A histidine stands among the leucines of one helix in this target, an ArsR family transcriptional regulator from Actinomycetes (the sequence may cover just one domain). The binder, a nanobody, meets that helix and a nearby, largely hydrophobic stretch toward the C-terminus.

Target: MAPVADLHTVLQALADPVRLEMVRRLAAGGDGPVRCSALYDGVSKSTASHHFKTLREAGITRRSYVDGVVHHTLRRDELEEALPGVVTSIVTALD

Starting nanobody: QVQLVESGGGSVQAGGSLRLSCAASGVESIIFLMGWFRQAPGKQREFVAAILRNGDITYYADSVKGRFTITRDNAKNTMYLQMDSLKPEDTAVYYCNAYVLTASRGFSFYWGQGTQVTVSS

Co-folded model of the target and the binder:
């Protein structure tokens, strides 16, 4: 599992409307894993896979499998530890 | 359209001080974060400092901690970088940037054109 990236890398990972919407839906869904297909609309599966890879490599999300189905989780506590206030403020501004 | 204008660059001897300003205009939404990057000749652009909109949360590169102070005047949409105890290795073009939440619920980075800081030994 990748470490949380530096501030600039995390902000660049969130500077895309598809990735920002993925994070918004993860934040709204509570702390549990969310099915991959519930996190995007209007883009291809391969495009969504690339976006999730960007989020995982920035340390924003982690991937898991529940009964063989890909799920994602927002790494809230780790993000707040590494970059206090950043992701929390972004998520709040989206509400 | 968001525009960022840096000012305050110049030449100073080592040990001296400069204060950079970055004024944002054309902003119709939230400037979530403002920051400074710098680029020396032949080097990649590197992070210097950043400040969130509430002003209480700041970030600094290790190389500038204790010497540089970032502040923000929300009423003027302006950010400041106080640079004390300057060293020749601080010589670079300094760029301000802003991370802006647009009305369409997207985020964008915006960059200034840069201001030169030269520190002579």
């Amino acid at each position: 599992m990748a470490p949380v990236a530096d501030l600039h890398t995390v902000l660049q990972a969130l500077a895309d409307p598809v990735r920002l919407e993925m994070v918004r839906r993860l934040a709204a869904g509570g702390d549990g894993p969310v099915r991959c297909s519930a996190l995007y609309d209007g883009v291809s599966k391969s495009t969504a896979s690339h976006h999730f890879k960007t989020l995982r490599e920035a340390g924003i999300t982690r991937r898991s499998y529940v009964d063989g189905v890909v799920h994602h989780t927002l790494r809230r506590d780790e993000l707040e530890e590494a970059l206090p206030g950043v992701v929390t403020s972004i998520v709040t501004a989206l509400d | 359209q968001v525009q960022l204008v840096e000012s305050g660059g110049g030449s100073v001897q080592a040990g001296g001080s400069l204060r950079l300003s970055c004024a944002a205009s054309g902003v119709e939404s939230i400037i979530f974060l403002m920051g400074w990057f710098r680029q020396a000749p032949g080097k990649q652009r590197e992070f210097v400092a950043a400040i969130l909109r509430n002003g209480d949360i700041t970030y600094y590169a290790d190389s500038v901690k204790g010497r540089f102070t970032i502040t923000r005047d929300n009423a003027k949409n302006t950010m400041y970088l106080q640079m004390d105890s300057l060293k020749p290795e601080d010589t670079a073009v300094y760029y301000c940037n802003a991370y802006v939440l647009t009305a369409s619920r997207g985020f964008s980075f915006y960059w200034g054109q840069g201001t030169q800081v030269t520190v002579s030994s």

All structures and outcomes here are computed, so they express a model's expectation of binding and have not been measured. Numbering is sequential along each chain and follows no antibody scheme. Every substitution is made in the nanobody and compared with the parent sequence, the best design up to that point.

## Trial 1: Y59M

What does Y59M, in CDR2, do to binding?

Prediction: Predicted affinity decreases, and the parent sequence stays. Tyrosine rests against target L7, L83, P84 and V86 and hydrogen-bonds to the P84 backbone. Methionine keeps only L83 and V86, while binder L52 loses target G85. The missing ring and hydrogen-bond donor probably explain the decline.

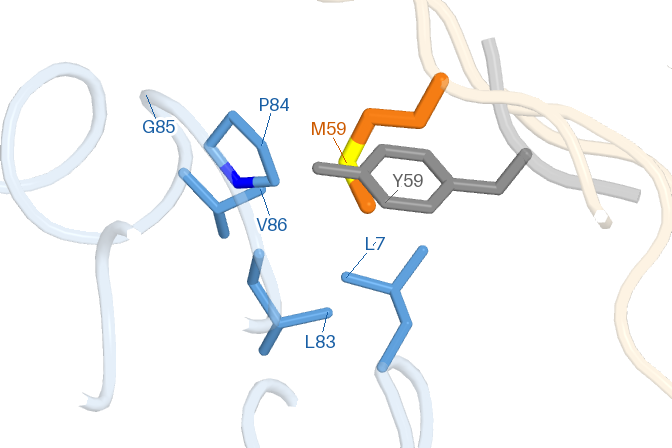
Y59M beside target L7, L83, P84 and V86, with the old side chain gray, the new one orange and target residues blue. In every panel, a dashed line is a polar contact in that particular model; the discussion ignores those that don't recur across predictions.

## Trial 2: G106Q

How does G106Q, in CDR3, fare?

Prediction: It comes out ahead in the prediction and is carried forward. Glycine only grazes target L20, whereas glutamine reaches target P17. Adding a side chain may fill unused space or steady the loop.

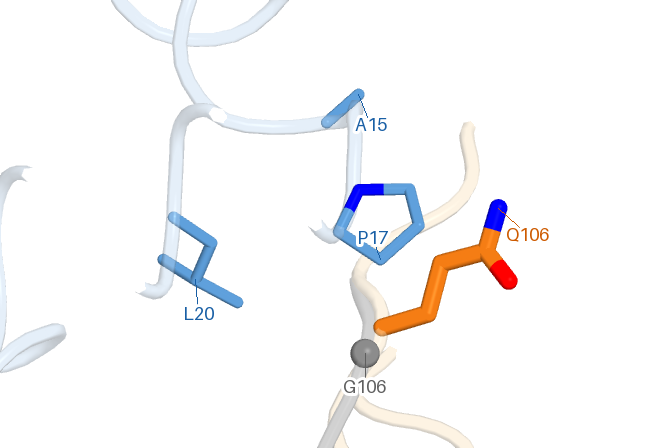
G106Q with target A15, P17 and L20.

## Trial 3: Y99R

What follows from Y99R, in CDR3?

Prediction: The substitution is expected to hurt badly and is dropped. Tyrosine lies against target L11 and I90 and hydrogen-bonds to the backbone of L11 and L14. With arginine, the model cannot place the binder reliably. Burying a charge among these nonpolar residues is a plausible cause.

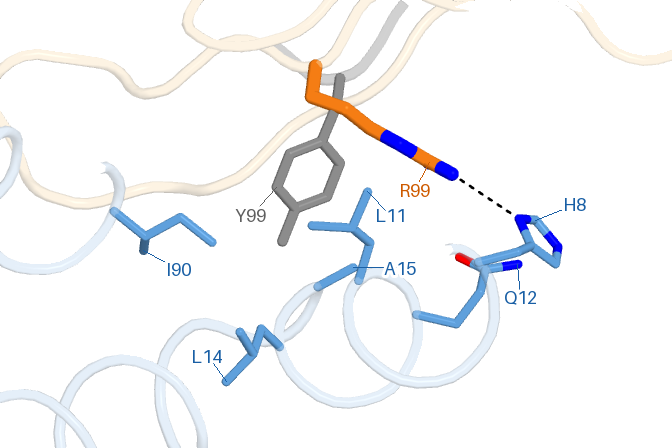
Y99R with target L11, L14, A15 and I90.

## Trial 4: I57V

Does I57V, in CDR2, make a difference?

Prediction: The two designs come out about level, so isoleucine stays. It only brushes target P84 and G85, and valine still brushes P84. So light a contact apparently gains little from one extra carbon.

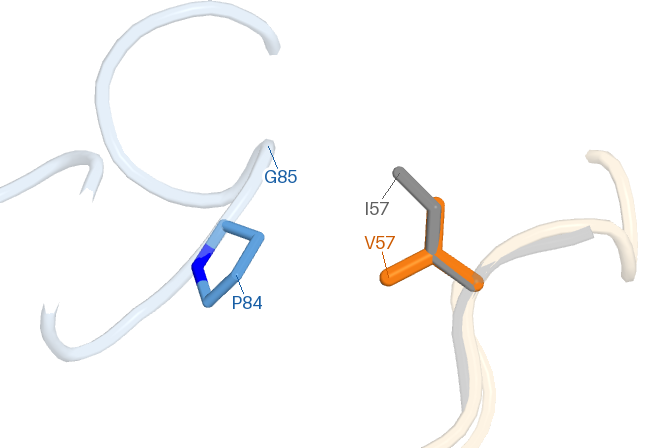
I57V with target P84 and G85.

## Trial 5: F32I

What is the effect of F32I, in CDR1?

Prediction: Predicted affinity hardly moves, and the parent sequence is retained. Phenylalanine sits against target V86, S89 and I90, while isoleucine merely skims S89, I90 and A93. Binder F107 gains contact with target L94, which may offset the loss.

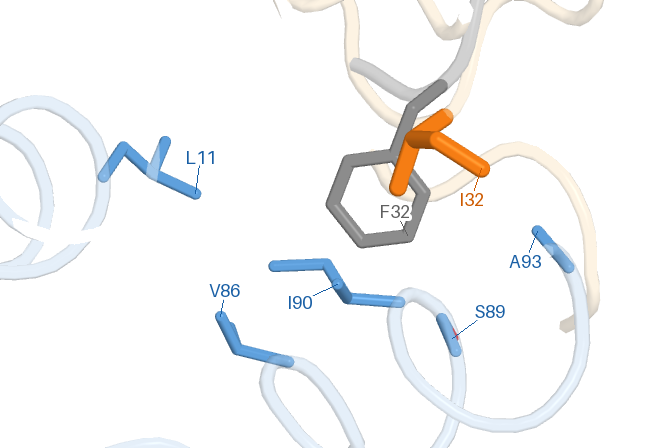
F32I with target V86, S89, I90 and A93.

## Trial 6: Y59L

How does Y59L, in CDR2, compare?

Prediction: It falls far behind in the prediction and is discarded. Leucine holds target L7 and L83 but gives up P84, V86 and the backbone hydrogen bond. Hydrophobicity alone seems insufficient here.

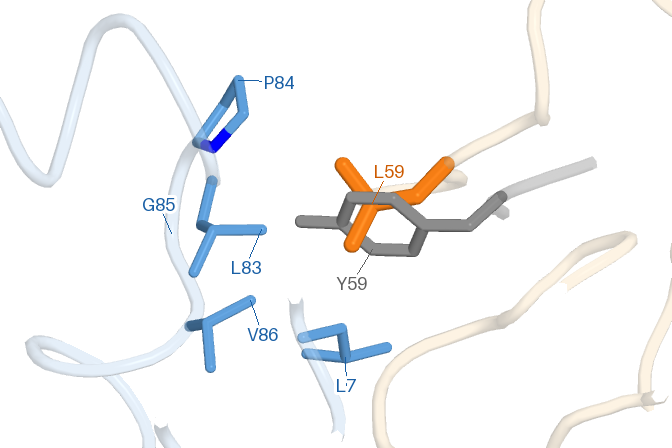
Y59L with target L7, L83, P84 and V86.

## Trial 7: F109E

What happens with F109E, in CDR3?

Prediction: Predicted affinity increases, making this the parent sequence. Phenylalanine's packing against target H8, L11 and Q12 gives way to a hydrogen bond from Q12 to glutamate. Binder Y99 now hydrogen-bonds to target H8 and Q12 and releases the L11 backbone. Binder R105 settles against target R24, and binder Q106 leaves target P17. The polar H8 and Q12 side chains seem to suit a hydrogen-bonding partner.

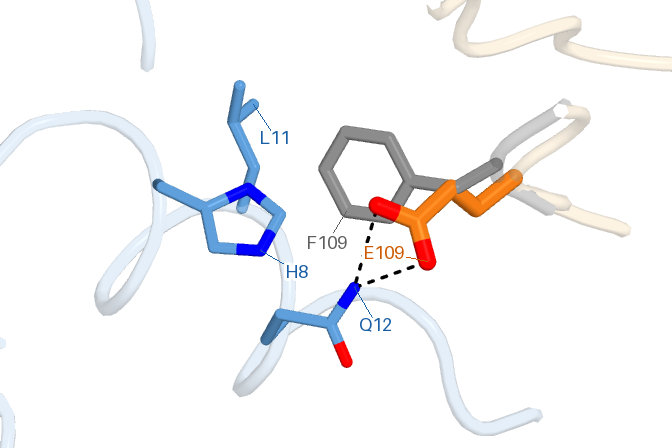
F109E with target H8, L11 and Q12.

## Trial 8: Y59W

Where does Y59W, in CDR2, leave the design?

Prediction: It is inferior by the score and is set aside. Tryptophan covers target L7, L83 and V86 but loses both packing and hydrogen bonding at P84. Binder Y99 and E109 also lose their bonds to target Q12, suggesting that the bulkier ring shifts the wider interface.

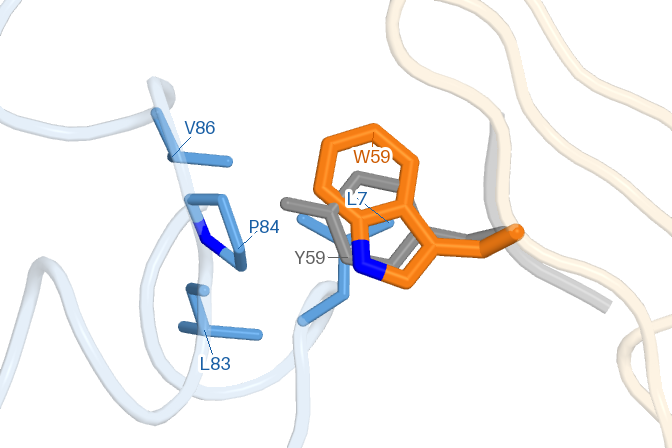
Y59W with target L7, L83, P84 and V86.

## Trial 9: G55T

Does G55T, in CDR2, alter binding?

Prediction: It is predicted to improve binding and is adopted. Neither residue touches the target consistently, so the contacts do not explain the gain.

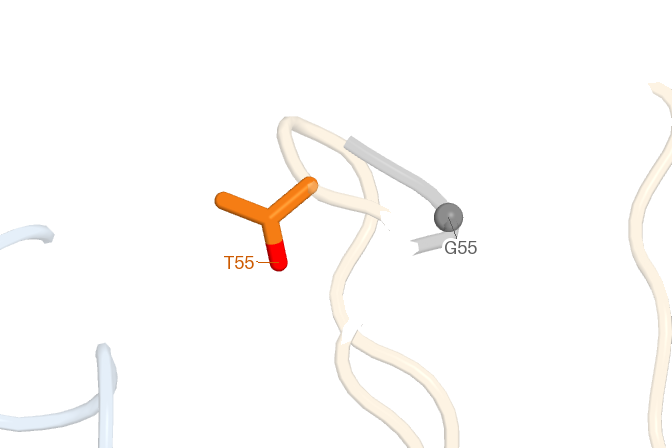
G55T, with the old binder laid onto the new pose and no target residue near enough to draw.

## Trial 10: Y99F

What comes of Y99F, in CDR3?

Prediction: This design is superior by the score and becomes the parent sequence. Without the hydroxyl, the ring trades its hydrogen bonds to target H8 and Q12 for packing against them, while keeping L11. Binder E109 gains a hydrogen bond to H8. The positions may now divide the work better, with F99 supplying nonpolar surface and E109 the polar interactions.

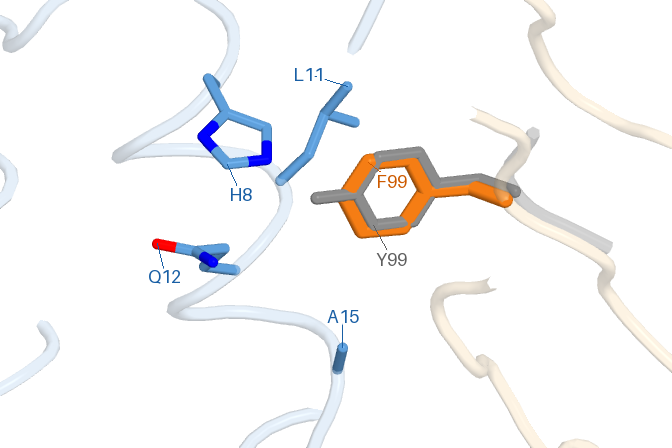
Y99F with target H8, L11, Q12 and A15.

## Trial 11: E109M

How does the design respond to E109M, in CDR3?

Prediction: Predicted affinity decreases sharply, so glutamate stays. Its hydrogen bonds to target H8 and Q12 vanish, and methionine only grazes Q12. Binder Q106 regains target P17, but binder L52, F99 and R105 lose target V86, Q12 and R24, respectively. The carboxylate appears to anchor this side of the interface.

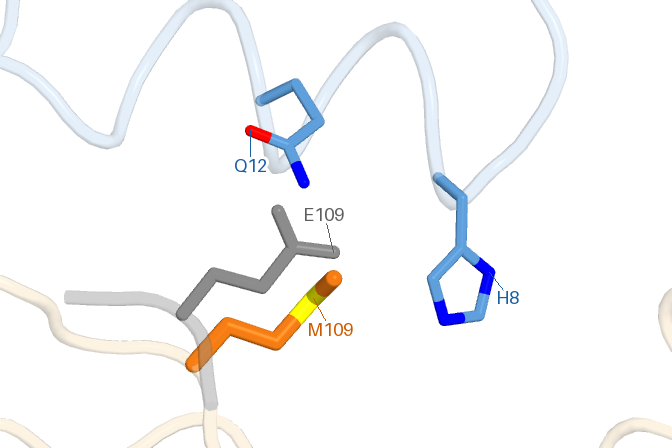
E109M with target H8 and Q12.

## Trial 12: F32I, R53F, V100I and F107L

What results from combining F32I in CDR1, R53F in CDR2, and V100I and F107L in CDR3?

Prediction: The combination is expected to help, and all four substitutions are carried forward. Binder I32 keeps target I90 but gives up L11, V86 and S89. Binder L107 keeps target L14 and A15 but gives up L11, L20 and I90. Positions 53 and 100 have no lasting target contact before or after.

Elsewhere, binder N54 gains a hydrogen bond to target S89, binder Q106 returns to target P17, and binder R105 stops packing against target R24. Smaller side chains may let the loops settle differently, but no single substitution can be credited. F32I alone made little difference in an earlier parent sequence.

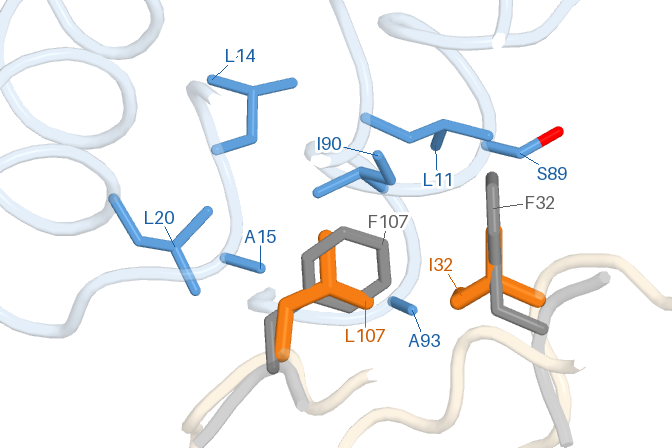
F107L and F32I with target L11, L14, A15, L20, S89 and I90.

## Trial 13: F99V

What does F99V, in CDR3, do?

Prediction: It is predicted to impair binding, and phenylalanine is kept. The ring spans target H8, L11, Q12 and A15, whereas valine reaches only L11. Binder L107 also trades target A15 for I90, and binder I30 picks up target A93. Valine is probably too small to fill this site.

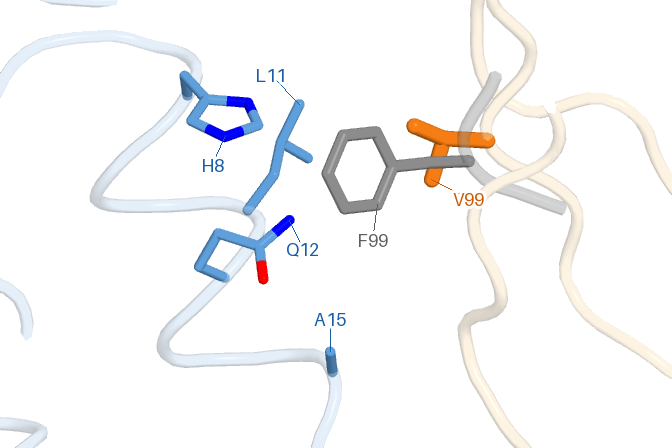
F99V with target H8, L11, Q12 and A15.

## Trial 14: L52Y, F99Y, R105Q and E109K

How does L52Y in CDR2 fare together with F99Y, R105Q and E109K in CDR3?

Prediction: The set comes out far behind in the prediction, and none of it is kept. Binder Y52 adds contact with target S89 and a hydrogen bond to the V86 backbone, but binder Y99 retains only target L11. Binder Q105 loses arginine's salt bridge to target D95 and its hydrogen bond to the L94 backbone, although it also removes a positive charge near target R24. Binder K109 bonds to target Q12 but no longer to H8.

Binder I32, F47 and Y59 lose some packing as well. The losses may outweigh the new contacts, but the blame cannot be assigned to one substitution.

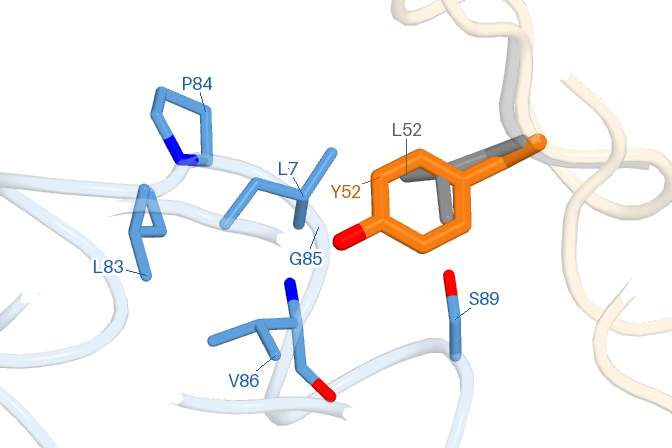
L52Y with target G85, V86 and S89.

## Trial 15: L107G

What is the outcome of L107G, in CDR3?

Prediction: Predicted affinity decreases steeply, so leucine remains. Its packing against target L14 and A15 dwindles to glancing contact, and binder F99 shifts from target H8 and Q12 toward L14 and I90. Glycine probably leaves a gap and loosens the loop.

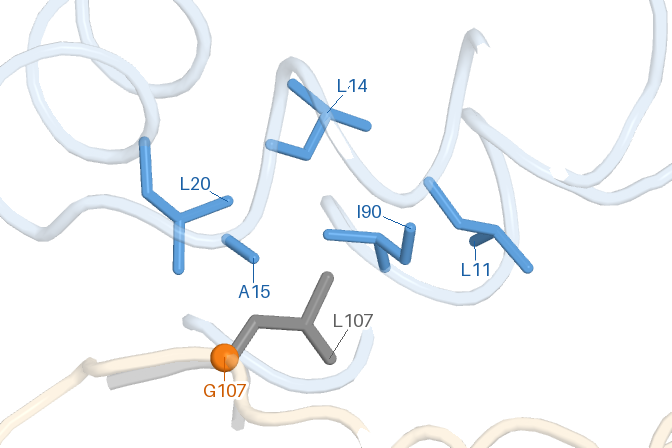
L107G with target L11, L14, A15, L20 and I90.

## Trial 16: N54G

Does N54G, in CDR2, matter?

Prediction: The score is essentially unchanged, and asparagine stays. Glycine loses the hydrogen bond to target S89 and has no lasting contact in its place. That bond apparently contributes little, perhaps because water can replace it.

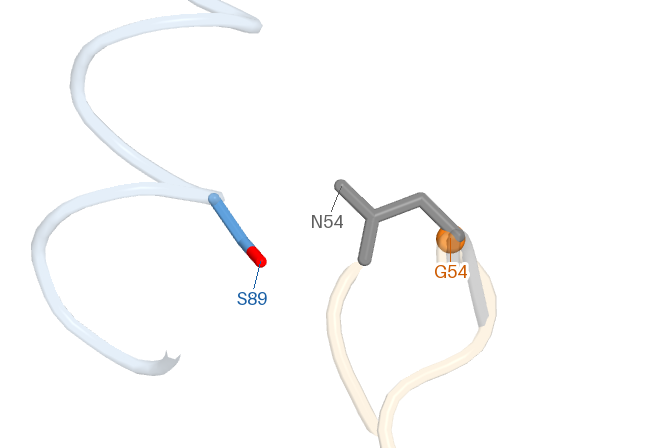
N54G with target S89.

## Trial 17: Y59H

What does Y59H, in CDR2, bring?

Prediction: It roughly ties with the parent sequence in the prediction, so tyrosine is retained. Histidine loses target V86 but preserves packing against L7, L83 and P84, along with the P84 backbone hydrogen bond. Methionine, leucine and tryptophan all lost P84 and fared worse, which suggests that engaging this proline is what counts.

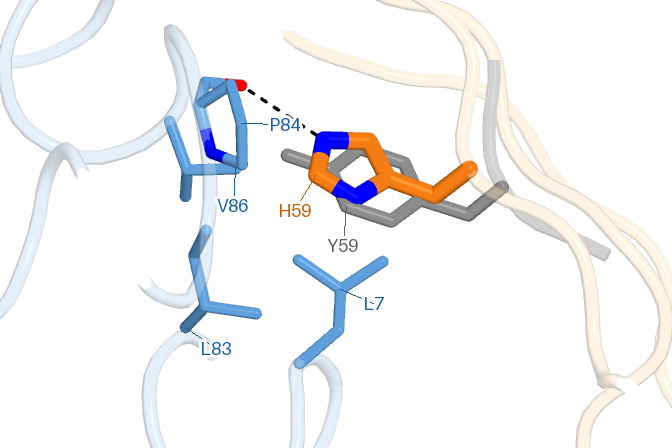
Y59H with target L7, L83, P84 and V86.

## What the target wants

The best design comes from trial 12 and carries F32I, R53F, G55T, Y99F, V100I, G106Q, F107L and F109E. It comes out far ahead of the start in the prediction, with a confidently modelled interface.

Final nanobody: QVQLVESGGGSVQAGGSLRLSCAASGVESIIILMGWFRQAPGKQREFVAAILFNTDITYYADSVKGRFTITRDNAKNTMYLQMDSLKPEDTAVYYCNAFILTASRQLSEYWGQGTQVTVSS

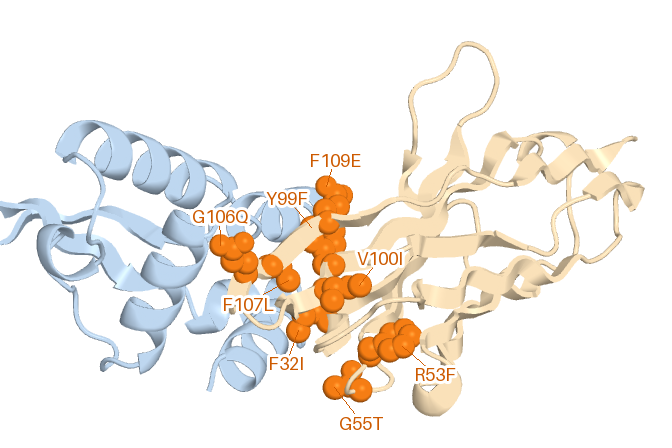
The final complex, with the target pale blue, the binder pale orange and side chains that differ from the start shown as orange spheres.

The predictions favor a hydrophobic center bordered by well-placed hydrogen bonds, with binder positions 59, 99, 107 and 109 carrying the interface. Position 59 does best with tyrosine or histidine, a ring that lies against target L7, L83 and P84 and bonds to the P84 backbone. Position 99 favors phenylalanine across target H8, L11, Q12 and A15, with glutamate at 109 bonding to H8 and Q12. Position 107 needs a hydrophobic side chain such as leucine against target L14 and A15.

Glutamine at binder position 106, near target P17, and threonine at 55 are also expected to help, the latter for no visible reason. Binder positions 32, 54 and 57 tolerate the smaller residues tried. Binder R105 pairs with target D95, though its contribution was never tested alone.

The predictions argue against methionine, leucine or tryptophan at binder position 59, arginine or valine at 99, glycine at 107, and a nonpolar side chain in place of the glutamate at 109.